A helical minibinder against a putative nickel-responsive regulator

A phenylalanine in a loop is the most distinctive residue of this site: in the starting design, side chains from two binder helices gather around it. The target is a putative nickel-responsive regulator from Variovorax, possibly a single domain of it, and the binder has 86 residues in three helices.

Target: MNRFTISLDEQLARQFEMLIAQKRYTSRSEAVRDLIRYGLGRAGLRGMQFDAVVSACIASVSYVYDTREVALAARLQALRHENHGMVTACNQTPLDHGSCLECVVLRGPIAAVHDVADQLMSLRGVRHGQANVVALADDAAPHVHTHSSAPPHSHLTPLN

Starting binder: SSAAEELEEALYKKLKSIPMSKELKVEFATDFLNASLRDRHLARRILQNEEDEELVEELEEELEETVEKMLDVYAKYIKKAIAANQ

Computed backbone of the complex, before any changes:
């Protein structure tokens, strides 16, 4: 029997140390700044599109903004309208001093939902942005759609 | 290409090489998408506030933890996938 031992933290740390040495970074902080460029680039999209069986998601996105800032409120409304086909719910709860907590539920292709969630939370003036994402699996075959082996995901079809 | 991109690519390729059930793929995608959104959000906030040095330092510390968590998602599922195939 082949024994396979992996320390995921140790293996990651060794690979990270090797890359730091190879690139001659002077600190872990310098390496983390490279990770910032990674987060803003499209390199992370490989993990978002890891397998075609998982091509859609649903996300709840919450944030706070001042409804008296007319330009911001208009921009948020435009984002929701432009993406209305993915917006399945939107709720606003008034807070003190003209602010509100807005909760938007998005469903659609992973890249599209990810982009809209990022845009909503990243607008200048939006505060306390958070998102929770649940990936959705495709059904494997047309005639077994209702007989998926993953019952908790029976409502996760990408074609509705 | 950055060192972080090279590390991510290596972890991606490793995980891709291991058979995974549909359920495990959904779990991986869920964890990765949540980490990826948090990472991108913090990175964008840093760029939007680059003139505020105190805020940028605070956000960079938070981002470092989030970026490490995103890479740890690969490591977590590599371990799970290996265990599931034993």
């Amino acid at each position: 029997m082949n024994r396979f031992t992996i320390s995921l933290d140790e293996q990651l740390a060794r690979q990270f140390e090797m890359l730091i040495a190879q690139k001659r970074y002077t600190s872990r902080s310098e390496a983390v700044r490279d990770l910032i460029r990674y987060g803003l680039g499209r390199a992370g999209l490989r993990g978002m599109q890891f397998d075609a069986v998982v091509s859609a998601c649903i996300a709840s996105v919450s944030y706070v903004y001042d409804t008296r800032e007319v330009a911001l409120a208009a921009r948020l409304q435009a984002l929701r309208h432009e993406n209305h086909g993915m917006v399945t719910a939107c709720n606003q709860t008034p807070l003190d001093h003209g602010s509100c907590l807005e909760c938007v539920v998005l469903r659609g292709p992973i890249a599209a939902v990810h982009d809209v969630a990022d845009q909503l939370m990243s607008l200048r003036g939006v505060r306390h942005g958070q998102a929770n994402v649940v990936a959705l699996a495709d059904d494997a075959a047309p005639h077994v759609h209702t007989h998926s082996s993953a019952p908790p995901h029976s409502h996760l079809t990408p074609l509705n | 290409s950055s060192a972080a991109e090279e590390l991510e690519e290596a972890l991606y390729k490793k995980l891709k090489s291991i058979p995974m059930s549909k359920e495990l793929k959904v779990e991986f995608a869920t964890d990765f998408l949540n980490a990826s959104l948090r990472d991108r959000h913090l990175a964008r906030r840093i760029l939007q506030n680059e003139e505020d040095e105190e805020l940028v330092e605070e956000l960079e510390e938070e981002l470092e933890e989030t970026v490490e968590k995103m890479l740890d998602v690969y490591a977590k599922y590599i371990k799970k996938a290996i265990a599931a195939n034993q």

All structures and outcomes here are computed, and none has been tested in the laboratory. Each step makes one or more substitutions in the incumbent, the best binder so far, and is judged against it.

1. Alanine 43 to glutamine, in helix 2, leaves predicted binding essentially unchanged. The alanine has no steady contact, whereas the glutamine lies against target Tyr38. However, the pose shifts and binder Lys16 loses its hydrogen bond to the backbone of target Phe50, so gain and loss may cancel. The starting design remains the incumbent.

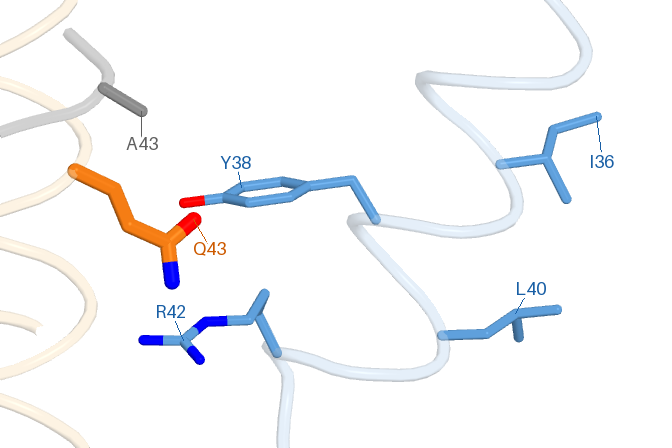
Alanine 43 to glutamine near target Ile36, Tyr38, Leu40 and Arg42, with the old side chain gray, the new one orange and target residues blue. Only one of the repeated predictions is pictured each time, with dashes for its possible hydrogen bonds; the description keeps to bonds found in a majority of the models.

2. Glutamate 8 to leucine, in helix 1, gives a better predicted binder. A salt bridge to target Arg46 is exchanged for packing against target Leu35 and Tyr38, while binder Glu5 takes over the pairing with Arg46. The benefit probably comes from covering a nonpolar patch without leaving the arginine unpartnered. This variant becomes the incumbent.

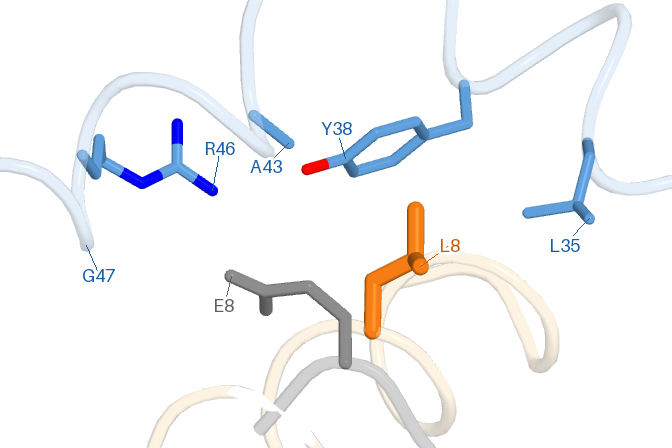
Glutamate 8 to leucine, with target Leu35, Tyr38 and Arg46.

3. Phenylalanine 32 to alanine, leucine 63 to glutamine and alanine 75 to leucine together are predicted to destabilize the complex. Phe32 in helix 2 rests on target Met48, and Leu63 in helix 3 on target Ile36; their replacements hold neither contact, and the pose shifts. Position 75 has no steady contact in either form. Lost hydrophobic packing is a plausible cause, and the set is discarded.

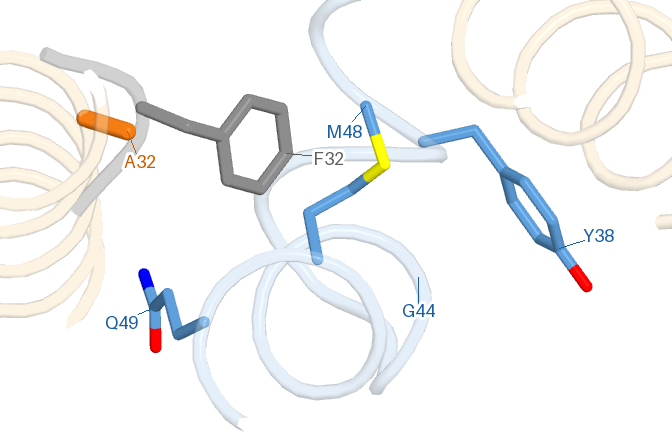
Phenylalanine 32 to alanine, with target Tyr38, Gly44, Met48 and Gln49.

4. With alanine 3 to lysine, at the start of helix 1, the modelled interface deteriorates. Both residues touch target Tyr25, but the alanine's backbone hydrogen bond to it gives way to a bond with the backbone of target Arg24. Farther off, binder Met20 and Lys25 lose contact with target Phe50, which may matter more than the local exchange. Alanine stays.

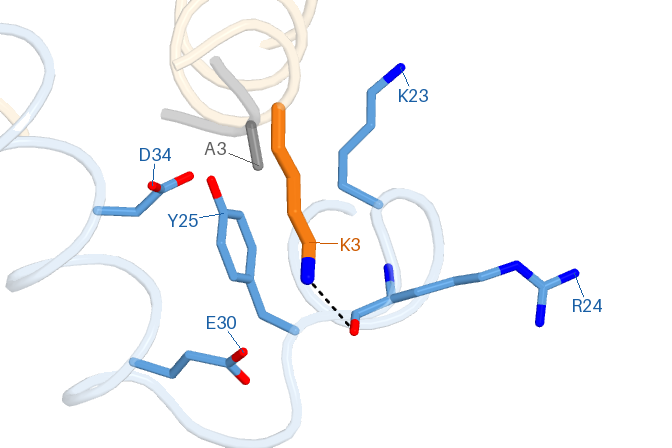
Lysine in place of alanine 3, among target Lys23, Arg24, Tyr25 and Asp34.

5. Phenylalanine 32 to tyrosine is predicted to stabilize the complex. The ring keeps its contact with target Met48 and adds target Phe50, which binder Ala29 and Leu33 now also touch. No hydrogen bond is seen for the new hydroxyl, so the gain seems to lie in fuller packing around this loop, despite salt bridges lost elsewhere. Tyr32 joins Leu8 in the incumbent.

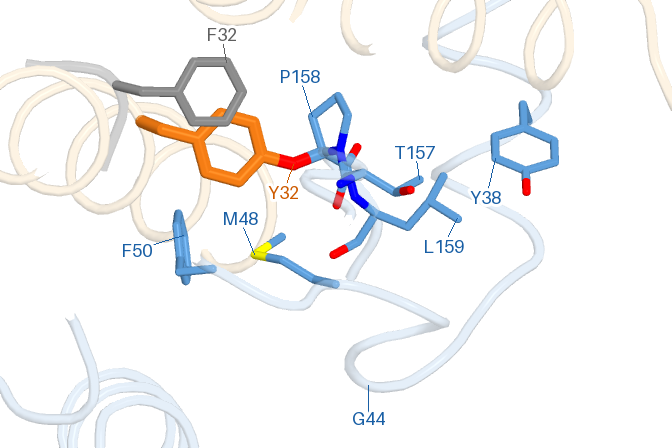
Phenylalanine 32 to tyrosine, with target Tyr38, Gly44, Met48 and Phe50.

6. Arginine 40 to methionine, histidine 41 to phenylalanine and arginine 44 to valine, all in helix 2, yield a far poorer predicted binder. In the incumbent, Arg40 hydrogen-bonds to target His114 and pairs with Asp115 and Asp118, Arg44 also pairs with Asp118, and His41 lies on target Met121. The variant cannot be placed reliably on the target and is rejected. Removing the positive charges that face an acidic patch is the likeliest cause, though no substitution is tested alone.

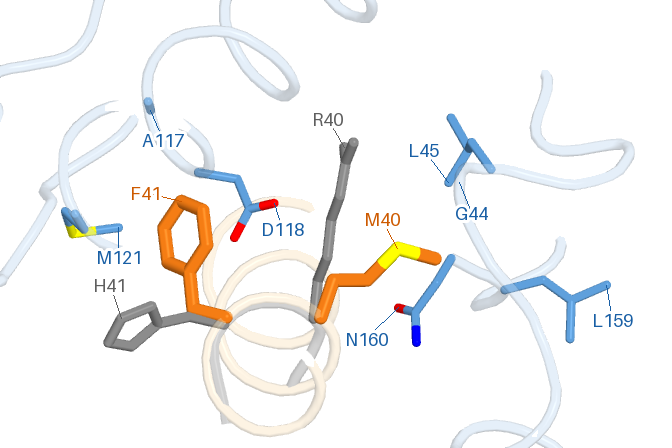
Arginine 40 to methionine and histidine 41 to phenylalanine, overlaid on the earlier pose near target Gly44, Leu45, Asp118 and Met121.

7. Aspartate 39 to isoleucine, in helix 2, makes no appreciable difference to the modelled interface. The aspartate has no steady partner, and the isoleucine only grazes target Gly39, apparently burying too little surface to help in this pose. The incumbent is retained.

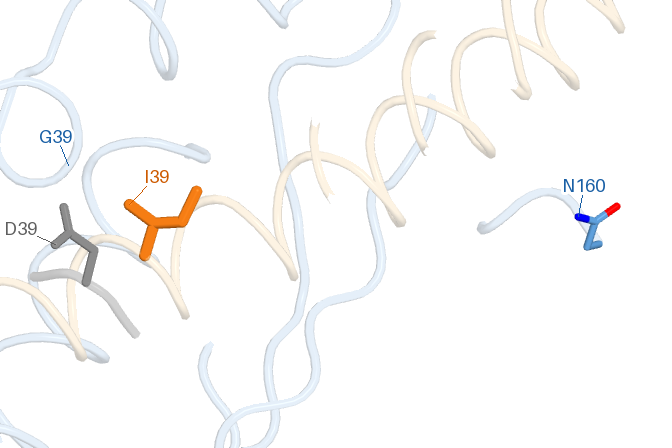
Aspartate 39 to isoleucine, with target Gly39 and Asn160.

8. Tyrosine 77 to histidine, in helix 3, is predicted to destabilize the complex severely. Neither side chain makes steady contact with the target, yet the pose shifts and binder Ala4 loses its hold on target Tyr25 and Asp34. Direct contacts at position 77 do not explain this; the tyrosine may support the binder's own fold. It is kept.

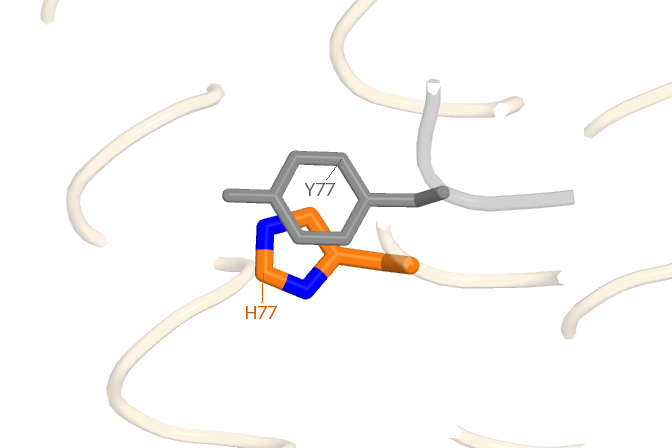
Tyrosine 77 to histidine, with no target residue near enough to be drawn.

9. Under tyrosine 12 to aspartate, phenylalanine 28 to valine and leucine 71 to alanine, the modelled interface deteriorates sharply. Positions 12 and 28, in helices 1 and 2, have no steady contact beforehand; in the shifted pose, the aspartate brushes target Met48 and the valine sits against it. In helix 3, Ala71 loses the leucine's packing on target Phe16 and Leu35. That loss, or smaller side chains loosening the helical bundle, could be responsible. None is carried forward.

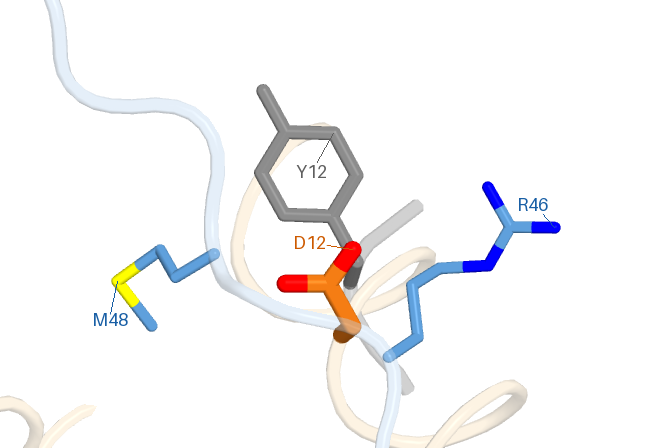
Tyrosine 12 to aspartate near target Arg46 and Met48, with the old binder overlaid on the new pose.

10. Alanine 10 to glutamate, in helix 1, produces a much poorer predicted binder. The alanine fits against target Leu19, whereas the glutamate finds no steady partner. The pose shifts, and binder Ala4 parts from target Tyr25, Asp34 and Leu35. A larger, charged side chain probably cannot be accommodated against this nonpolar surface, and the incumbent stands.

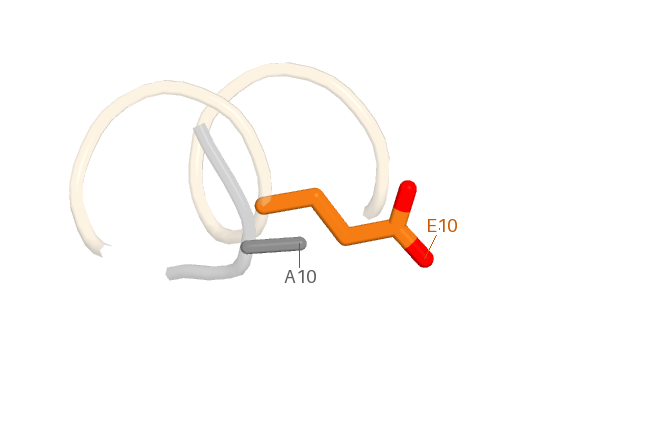
Alanine 10 to glutamate, with the old binder overlaid on the new pose and no target residue within drawing range.

11. When leucine 8 to glutamate, tyrosine 12 to glutamate and aspartate 39 to isoleucine are combined, the modelled interface improves. The pose shifts, and the restored Glu8 trades the leucine's contact with target Leu35 for a hydrogen bond to Tyr38 and a salt bridge to Arg42. Position 12, previously without a steady partner, also pairs with target Arg42. Ile39 packs against target Tyr38 and Ala43, while binder Ser2, Ala3 and Ala4 hydrogen-bond to target Asp34.

Isoleucine alone makes no difference in step 7, and leucine beats glutamate in step 2, so the value of these residues seems to depend on their neighbours and the pose. All three enter the incumbent.

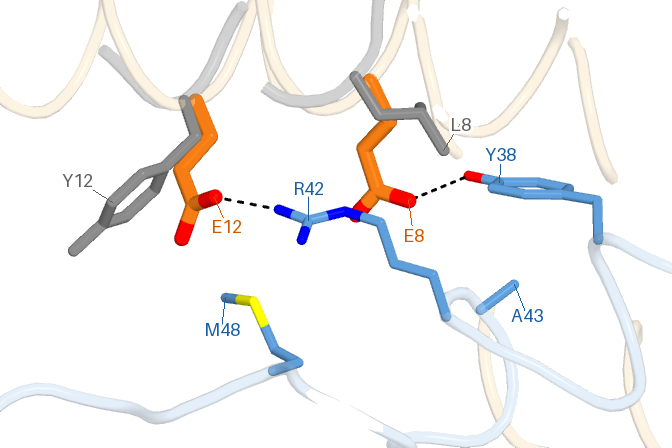
Leucine 8 and tyrosine 12 to glutamate near target Tyr38, Arg42, Ala43 and Met48, with the old binder overlaid on the new pose.

12. Glutamate 12 to lysine, tyrosine 32 to phenylalanine and valine 67 to leucine make a poorer predicted binder. Lys12 gives up the salt bridge to target Arg42 and lies on Met48 instead. Phe32 keeps target Met48 and Phe50 but loses Leu45, while position 67 in helix 3 touches target Leu35 and Tyr38 either way. The charge reversal and reduced ring packing may both contribute, and the set is dropped.

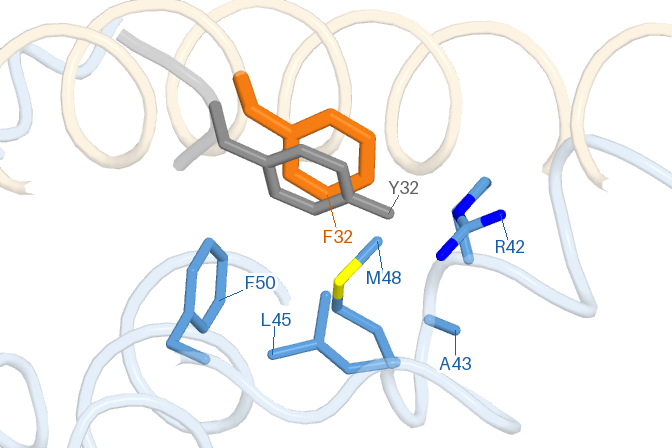
Tyrosine 32 to phenylalanine, with target Arg42, Leu45, Met48 and Phe50.

13. Isoleucine 39 to lysine, glutamate 60 to asparagine and glutamate 64 to threonine are predicted to destabilize the complex. In the incumbent, Ile39 covers target Tyr38 and Ala43, and the glutamates of helix 3 pair with target Arg28 while touching Val32 and Leu35. No replacement keeps a steady contact, and the shifted binder also loses its hydrogen bonds to target Asp34. The blame cannot be divided, and the incumbent is unchanged.

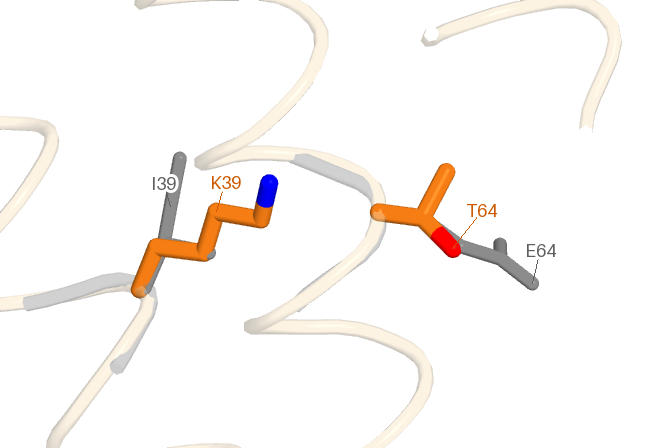
Glutamate 64 to threonine and isoleucine 39 to lysine, with the old binder overlaid on the new pose and no target residue close enough to show.

14. After glutamine 48 to glutamate, in helix 2, the modelled interface deteriorates. The glutamine hydrogen-bonds to the backbone of target Ser122, whereas the glutamate only skims Ser122 and Arg124. An amide can donate a hydrogen bond to a backbone carbonyl and a carboxylate cannot, which may explain the result. The distant salt bridge from binder Glu12 to target Arg42 is also lost. Glutamine stays.

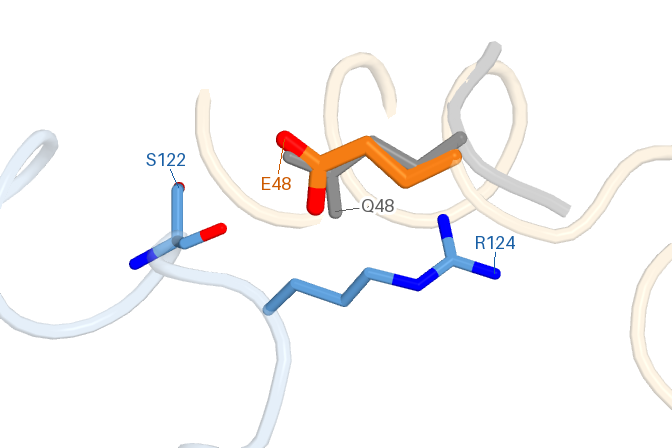
Glutamine 48 to glutamate, beside target Ser122 and Arg124.

15. Asparagine 34 to methionine, in helix 2, is neither a better nor a poorer predicted binder. The asparagine's hydrogen bond to the backbone of target Val133 disappears, but the methionine lies along both Asn132 and Val133. Extra packing on this strand appears to offset the lost bond, and the incumbent keeps asparagine.

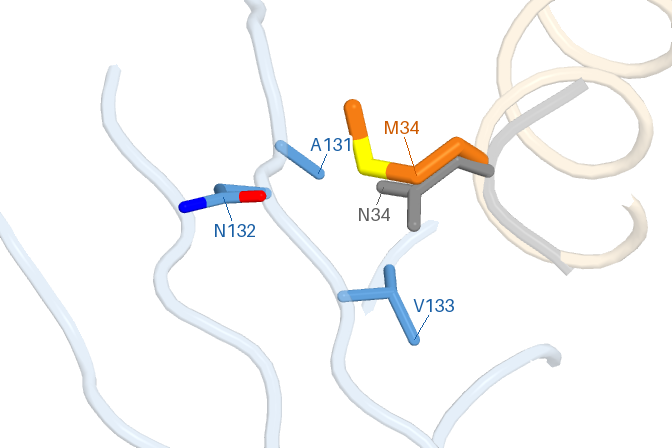
Asparagine 34 to methionine, with target Ala131, Asn132 and Val133.

16. Alanine 3 to phenylalanine, glutamate 60 to phenylalanine and glutamate 64 to glutamine leave the predicted stability of the complex about the same. Phe3 exchanges target Tyr25 for Leu19 and Arg24, keeping its backbone bond to Asp34. Both salt bridges to target Arg28 go, and Gln64 makes only glancing contacts. However, Phe60 spreads over target Arg28, Ala31, Val32 and Leu35, and binder Glu57 takes up the arginine, which probably compensates. The set is not adopted.

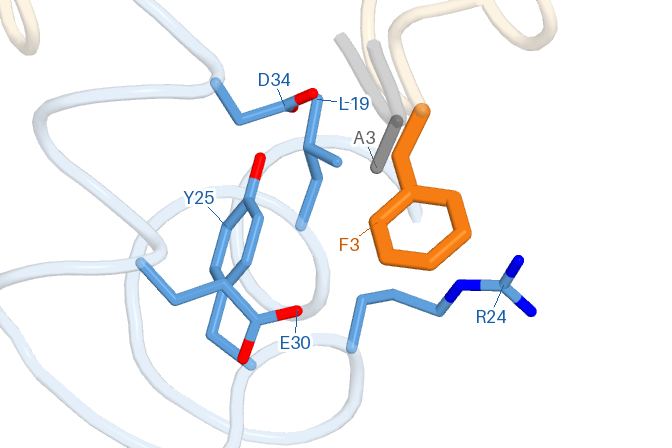
Alanine 3 to phenylalanine, with target Leu19, Arg24, Tyr25 and Asp34.

The best design is the one from step 11, a far better predicted binder than the start, with a confidently modelled interface. Since position 8 has returned to glutamate, its net substitutions are tyrosine 12 to glutamate, phenylalanine 32 to tyrosine and aspartate 39 to isoleucine.

Final binder: SSAAEELEEALEKKLKSIPMSKELKVEFATDYLNASLRIRHLARRILQNEEDEELVEELEEELEETVEKMLDVYAKYIKKAIAANQ

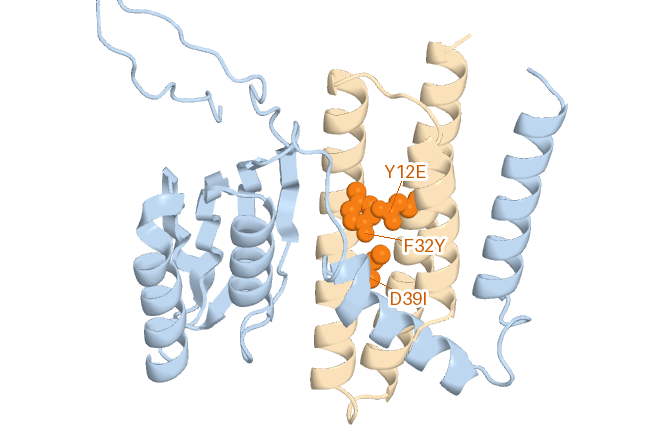
The whole final complex, with the target pale blue, the binder pale orange and side chains that differ from the start as orange spheres.

The predictions favor a binder that combines hydrophobic packing with matched charges. Helix 2 carries much of the interface, with tyrosine at 32 against target Leu45, Met48 and Phe50, arginines at 40 and 44 facing the acidic patch of target Asp115 and Asp118, and a hydrogen-bond donor at 48 for the backbone of target Ser122. In the final pose, glutamates at 8 and 12 meet target Arg42, and isoleucine at 39 covers target Tyr38 and Ala43. Helix 3 supplies leucines at 63 and 71 for target Ile36 and Phe16, and acidic partners for target Arg28, though several of these preferences rest on grouped substitutions.

Position 34 tolerates either asparagine or methionine. The predictions argue against lysine at 3, glutamate at 10 or 48, making the basic patch of helix 2 hydrophobic, and trimming large nonpolar side chains. They also caution against treating a residue such as binder Tyr77 as free to change merely because it does not touch the target.